Mutating a nanobody against a LexA repressor DNA-binding domain-containing protein

The target is a LexA repressor DNA-binding domain-containing protein from a Bacillota bacterium.

Target sequence: MITQIQVKILKTIKTYIEKKGYSPSLDELKKEIPLKSKEDLNGQMKSLEKLGCIKKQQSLARSIIITDQGKSLLKLLSN

Starting nanobody, numbered sequentially rather than by an antibody scheme: QVQLQESGGGLVQAGGSLRLSCAASGSTSSITITGWYRQAPGKQRELLASIASSGNTFYADSVKDRFTISRDNAKNTVYLQINSLKPEDTAVYYCNSQVERRGGDSEEYWGQGTQVTVSS

The predicted pose of the binder on its target:
């Protein structure tokens, strides 16, 4: 089950990429997400990746990609 | 091409339950996600729940305790079980399926809707 905080994370990543043309860093993402720590954000990001909504490269900053499944969910939410 | 048909709506007393069906036909193997929406007169359409081809689900907070989405792949049908119905649940309920196309584009298909009316 995808949670409401995970939906907010997805929407924030999408909006950032639309505005900037590249992935947010974790620090930038943390500023927009109401979580207590970057460790909590990182845990949510791992869950989103396990659920198939995003991908990221382990050793590369700004490497977040929203998958086709993540895009499909975001499209349903925007209807 | 995908066609969707909703069914299972009707008149029900408050506290009752209904199971809505979204039967898909046509090129259904390419469906990536199916969602259920509702729209009451004069209100914005709202997403209630979705189920991805992977089985992952999403629920709107307003319904997560009362509604359950499920899928029967043999019948190409997505169900929405709607329990503990209230008069404010009165609306037309729609399903929507999205189909992945090669090249990253997607297409969406809507059903015609099924009316749910909850009396006090």
């Amino acid at each position: 089950m995808i949670t409401q905080i995970q939906v907010k994370i997805l929407k924030t990543i999408k909006t950032y990429i639309e505005k900037k043309g590249y992935s947010p860093s974790l620090d930038e993402l943390k500023k927009e997400i109401p979580l207590k720590s970057k460790e909590d954000l990182n845990g949510q990001m791992k869950s989103l990746e396990k659920l198939g909504c995003i991908k990221k490269q382990q050793s590369l900053a700004r490497s977040i990609i929203i998958t086709d499944q993540g895009k499909s969910l975001l499209k349903l939410l925007s209807n | 091409q995908v066609q969707l048909q909703e069914s299972g709506g009707g008149l029900v007393q408050a506290g009752g339950s209904l199971r809505l069906s979204c039967a898909a036909s046509g090129s259904t193997s390419s469906i990536t996600i199916t969602g259920w929406y509702r729209q009451a007169p004069g209100k914005q359409r709202e997403l209630l729940a979705s189920i991805a081809s992977s089985g992952n689900t999403f629920y709107a907070d307003s319904v997560k305790d009362r509604f359950t989405i499920s899928r029967d792949n043999a019948k190409n049908t997505v169900y929405l079980q709607i329990n503990s119905l209230k008069p404010e649940d009165t609306a037309v309920y729609y399903c929507n399926s999205q189909v992945e196309r090669r090249g990253g584009d997607s297409e969406e298909y809507w059903g015609q809707g099924t009316q749910v009316t909850v009396s006090s």

Every structure and effect described here comes from computational prediction, not from measurement.

Variant 1. Applied to the starting design, which is the first incumbent, p.Asn96Asp strongly disfavors predicted binding. Asn96 in CDR3 only grazes the target's Leu76 and Asn79, yet with aspartate no reliable complex emerges. The two side chains have nearly the same shape, which suggests that negative charge is costly beside the leucine.

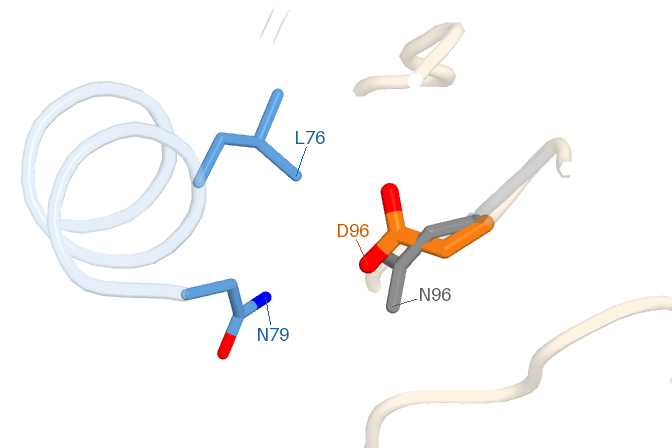
Mutation p.Asn96Asp is overlaid on the earlier pose near Leu76 and Asn79, with the old side chain gray, the new one orange and target residues blue. These views use one predicted model apiece and draw its polar contacts as dashes; the text goes by what most predictions agree on, which may be fewer bonds.

Variant 2. The p.Phe58Leu variant shows much poorer predicted binding. Phe58 in CDR2 rests against the target's Gln4, Val7, Leu73 and Leu77, and its replacement leaves the binder's placement uncertain. Leucine is also hydrophobic, but it may be too small to span this patch as the flat ring does.

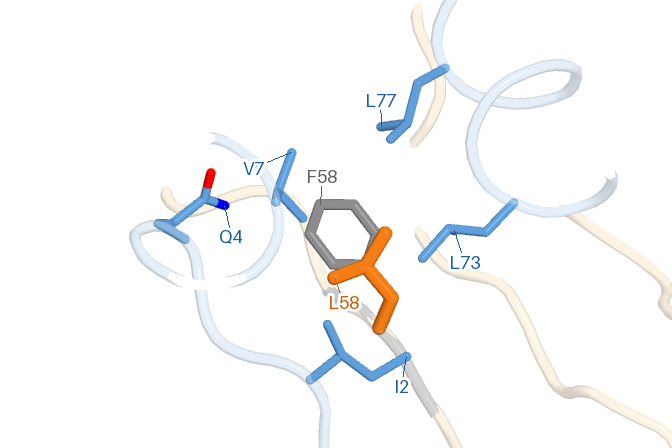
Mutation p.Phe58Leu is overlaid on the earlier pose beside target Gln4, Val7, Leu73 and Leu77.

Variant 3. Compared with the incumbent, p.Gly35Tyr produces far looser modelled binding. Gly35 in CDR1 lies just within reach of the target's Leu76. The variant has no dependable pose, plausibly because a bulky ring cannot fit where glycine has only a hydrogen.

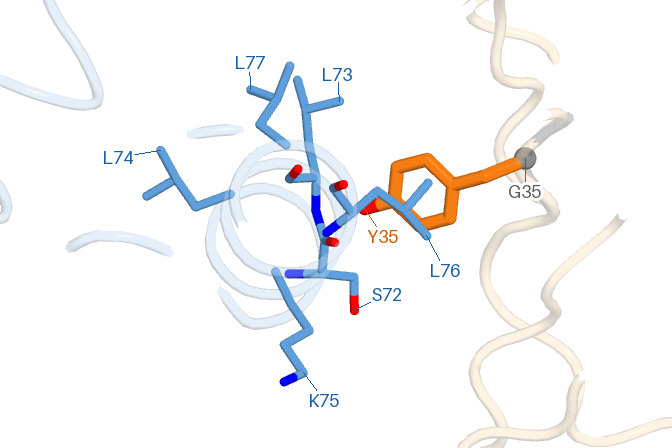
Mutation p.Gly35Tyr is overlaid on the earlier pose against target residues Ser72 to Leu77.

Variant 4. The p.Gln98Tyr variant is expected to bind much less strongly. Gln98 in CDR3 lies against the target's Lys75 and Leu76, whereas the tyrosine version cannot be placed with confidence. A slim, flexible side chain may follow this helical surface better than a rigid ring.

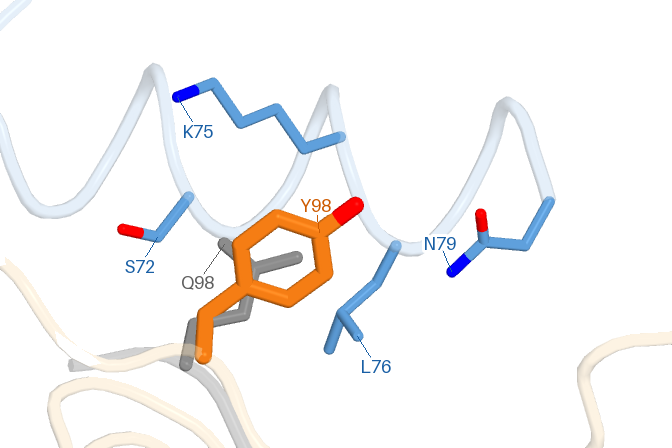
Mutation p.Gln98Tyr is shown with target Ser72, Lys75, Leu76 and Asn79.

Variant 5. Applied to the incumbent, p.Phe58Asn heavily disfavors computed binding. A small polar amide replaces the ring that covers the target's Gln4, Val7, Leu73 and Leu77, and no trustworthy pose results. Together with the leucine result, this implies that the patch needs a broad nonpolar surface.

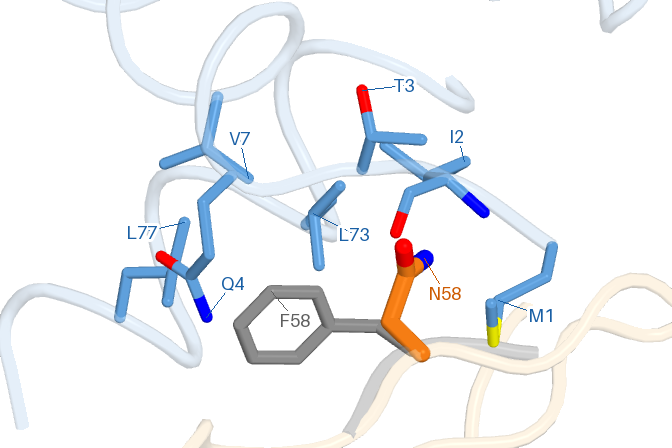
Mutation p.Phe58Asn is overlaid on the earlier pose near target Gln4, Val7, Leu73 and Leu77.

Variant 6. The p.Ser54Asn variant shows better predicted binding. Ser54 in CDR2 hydrogen-bonds to the target's Gln69. The longer asparagine bonds instead to the backbone of target Leu51, while the binder's Ser53 takes over the bond to Gln69. Anchoring the loop at both points may account for the gain. This variant becomes the incumbent.

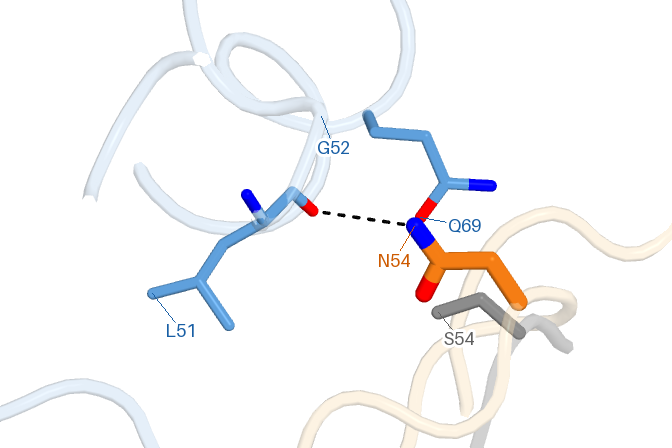
Mutation p.Ser54Asn is shown with target Leu51, Gly52 and Gln69.

Variant 7. Relative to the new incumbent, p.Gly35Asp produces much looser predicted binding. Glycine's faint contact with the target's Leu76 gives way to an unresolved binding arrangement. Aspartate is smaller than tyrosine, but it probably still crowds the site, and it brings charge to a nonpolar neighbor.

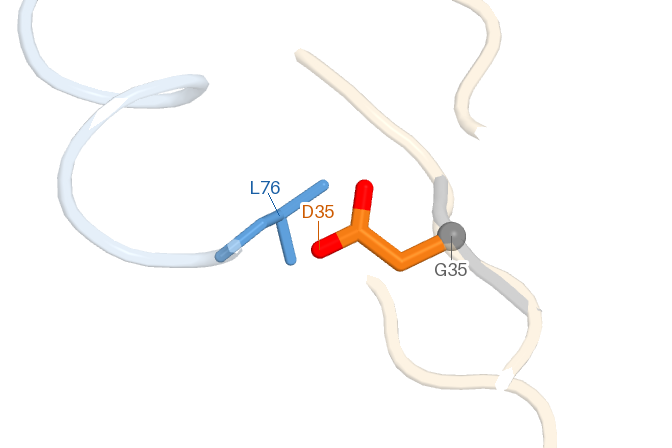
Mutation p.Gly35Asp is overlaid on the earlier pose next to target Leu76.

Variant 8. The p.Tyr59Glu variant is predicted to bind far less strongly. Tyr59 in CDR2 touches the target's Met1 and hydrogen-bonds through its backbone to target Gln4. Glutamate keeps the first contact but loses the bond, and the binder's Glu100 now presses against the like-charged target Asp68. Either change may contribute, and a carboxylate is likely a poorer partner for methionine than an aromatic ring.

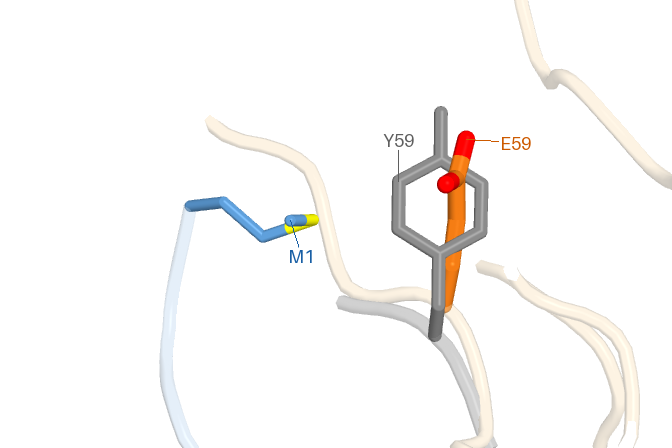
Mutation p.Tyr59Glu is shown with target Met1.

Variant 9. Applied to the incumbent, p.Asn56Arg sharply disfavors modelled binding. Asn56 in CDR2 nestles against the target's Ile2 and Leu51 and hydrogen-bonds to the Leu51 backbone. With arginine the prediction finds no convincing complex, perhaps because a long, charged side chain suits neither the space nor its aliphatic lining.

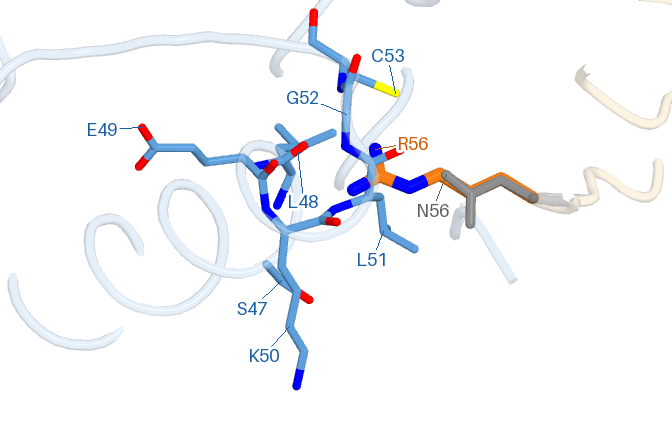
Mutation p.Asn56Arg is overlaid on the earlier pose beside target residues Ser47 to Cys53.

Variant 10. The p.Ser53Met variant shows better computed binding. Ser53 in CDR2 gives up its hydrogen bond to the target's Gln69, and methionine makes no lasting target contact. However, the binder's Ala52 now leans on Gln69, and its Asn54 and Asn56 both hydrogen-bond to that residue. The benefit therefore seems indirect, arising from how the loop settles. The new incumbent carries Met53 and Asn54.

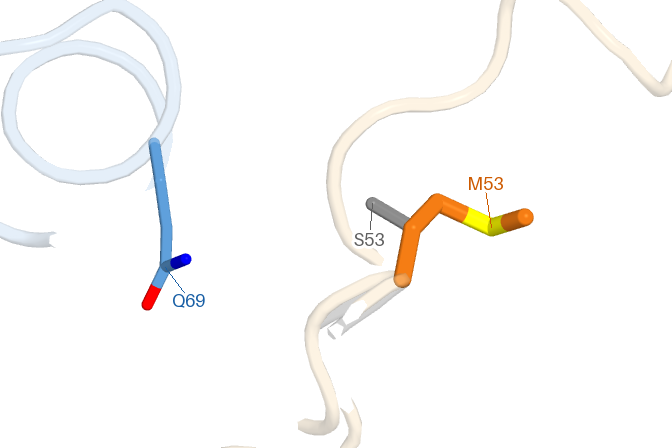
Mutation p.Ser53Met is shown with target Gln69.

Variant 11. Set against the incumbent, p.Ser50Thr produces far looser predicted binding. Ser50 in CDR2 lightly brushes the target's Leu73 and Leu76, and threonine leaves the pose in doubt. The difference is a single methyl group, which suggests there is little spare room here.

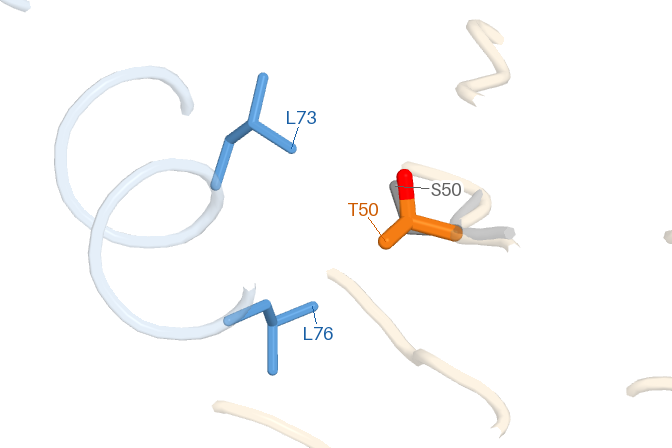
Mutation p.Ser50Thr is shown with target Leu73 and Leu76.

Variant 12. The p.Asn56Ile variant is expected to bind much less strongly. Isoleucine retains asparagine's contact with the target's Leu51 but cannot make its hydrogen bond to Gln69. Elsewhere, the binder's Gln98 parts from target Ser72, and its Arg45 gains a hydrogen bond to the backbone of target Asn79. These distant changes hint that isoleucine's bulk nudges the whole binder.

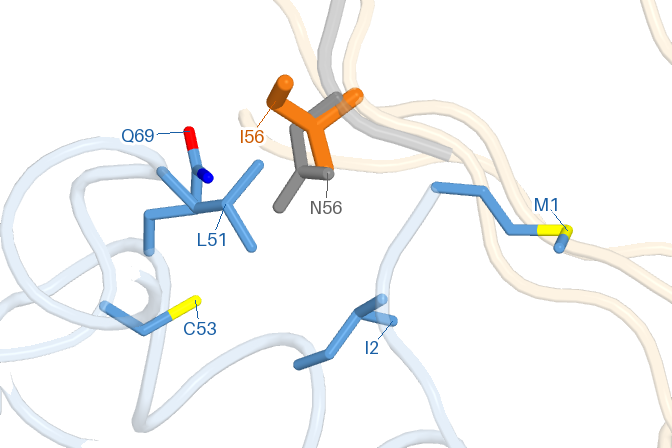
Mutation p.Asn56Ile is shown with target Ile2, Leu51 and Gln69.

Variant 13. Applied to the incumbent, p.Ile33Val strongly disfavors predicted binding. Ile33 in CDR1 sits on the target's Ser72, Leu73 and Leu76. With valine the binder adopts a different pose, in which this residue meets target Tyr22 and Arg62. Isoleucine's extra carbon appears to help hold the original site.

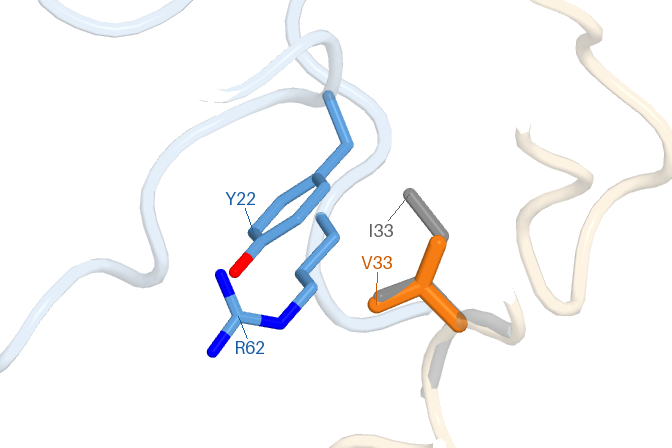
Mutation p.Ile33Val is shown near target Tyr22 and Arg62, with the earlier binder overlaid on the variant's pose.

Variant 14. The p.Gly35Val variant shows much poorer modelled binding. Valine might seem a natural partner for the target's Leu76, which glycine scarcely reaches, but no credible pose is found. Size, rather than polarity, looks like the obstacle.

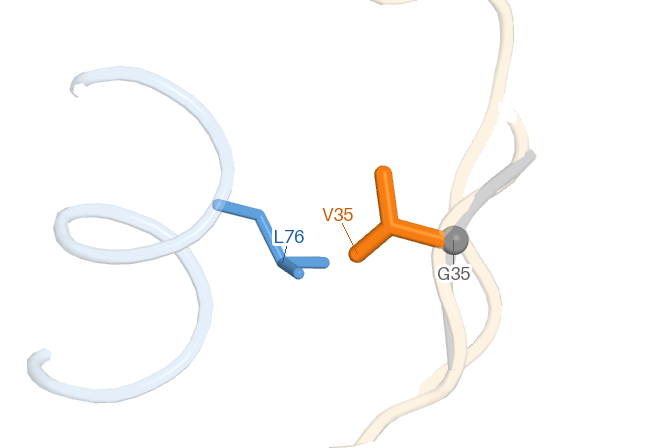
Mutation p.Gly35Val is overlaid on the earlier pose next to target Leu76.

Variant 15. Compared with the incumbent, p.Glu100Asp produces far looser computed binding. Both side chains at this CDR3 position touch the target's Asp68 and put negative charge close to it, so the contacts do not explain the drop. Possibly the shorter aspartate has less freedom to turn its charge away.

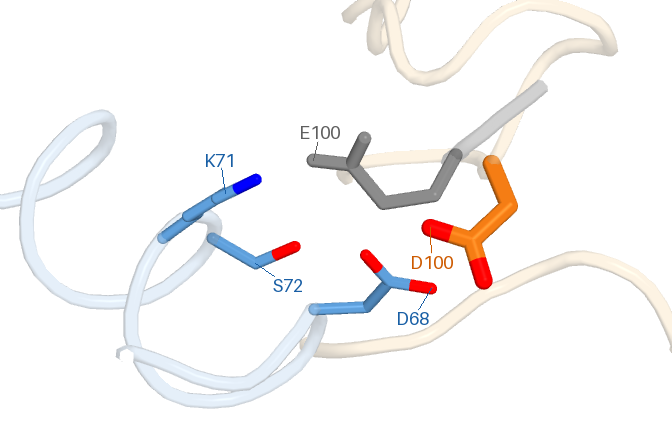
Mutation p.Glu100Asp is shown with target Asp68, Lys71 and Ser72.

Variant 16. The p.Gly35Ser variant is predicted to bind much less strongly. Even this small addition beside the target's Leu76 leaves no reliable pose. Aromatic, acidic, aliphatic and small polar replacements all fare alike, so the binder probably needs either the space glycine leaves or the backbone conformation it permits.

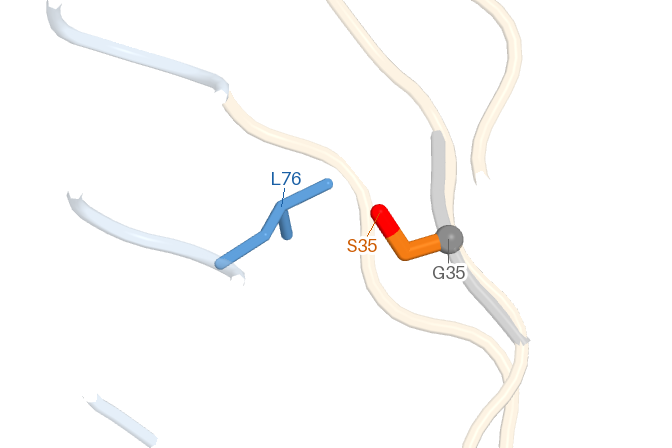
Mutation p.Gly35Ser is overlaid on the earlier pose next to target Leu76.

Variant 17. Applied to the incumbent, p.Asn56Val strongly favors predicted binding. Asparagine touches the target's Leu51 and hydrogen-bonds to Gln69. Valine gives up that bond but fits against both Leu51 and target Ile2, while the binder's Asn54 still engages Gln69. Isoleucine loses the same bond without gaining Ile2, so a compact nonpolar fit is the likely advantage. This variant becomes the incumbent.

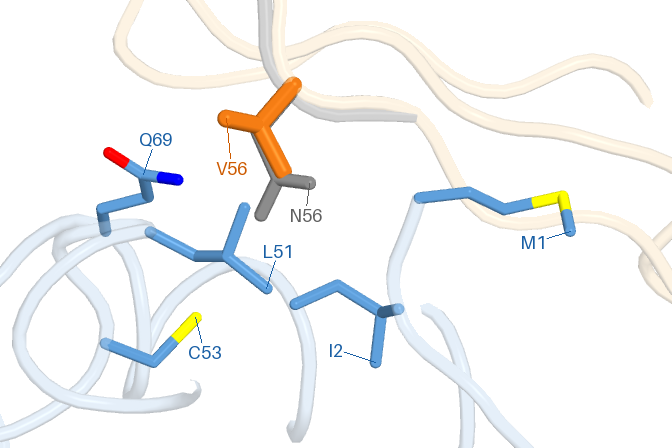
Mutation p.Asn56Val is shown with target Ile2, Leu51 and Gln69.

The best design overall is p.Ser53Met/p.Ser54Asn/p.Asn56Val. It has a confidently modelled interface and is predicted to bind far better than the starting nanobody.

Final sequence: QVQLQESGGGLVQAGGSLRLSCAASGSTSSITITGWYRQAPGKQRELLASIAMNGVTFYADSVKDRFTISRDNAKNTVYLQINSLKPEDTAVYYCNSQVERRGGDSEEYWGQGTQVTVSS

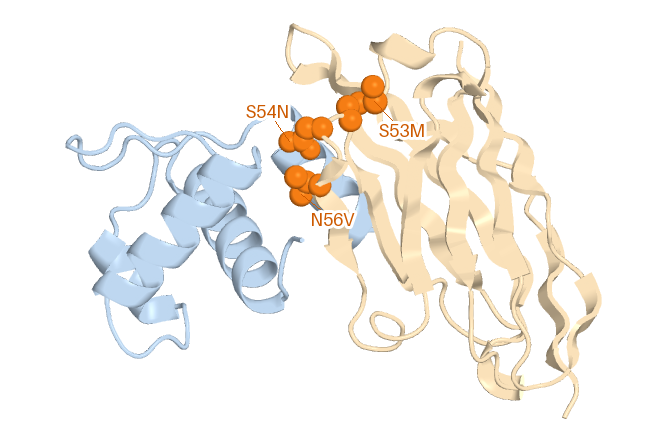
The final complex is shown with the target pale blue, the binder pale orange and the side chains that differ from the start as orange spheres.

The predictions favor a binder that closely covers the target's helical Leu73, Leu76 and Leu77, together with nearby Ile2 and Val7. The binder's aromatic Phe58 and aliphatic Ile33 carry much of this packing, joined by framework Tyr37 and Leu47. Around them, the preferred residues are glycine at 35, a small serine at 50, neutral amides at 96 and 98, and tyrosine at 59.

In CDR2, the predictions favor a compact hydrophobe at 56 against target Ile2 and Leu51, an amide at 54 bridging the Leu51 backbone and Gln69, and methionine at 53, apparently as indirect support. Hydrogen bonds untested by mutation complete the interface: binder Thr32 to target Ser72, Thr57 to Ile2 through their backbones, Ser106 to Lys75, and Tyr37 and Glu108 to Asn79.

The changes to avoid, by these predictions, are shrinking binder residues 33, 58 or 100, enlarging 35 or 50, and placing an acid at 59 or 96, a tyrosine at 98, or an isoleucine or arginine at 56.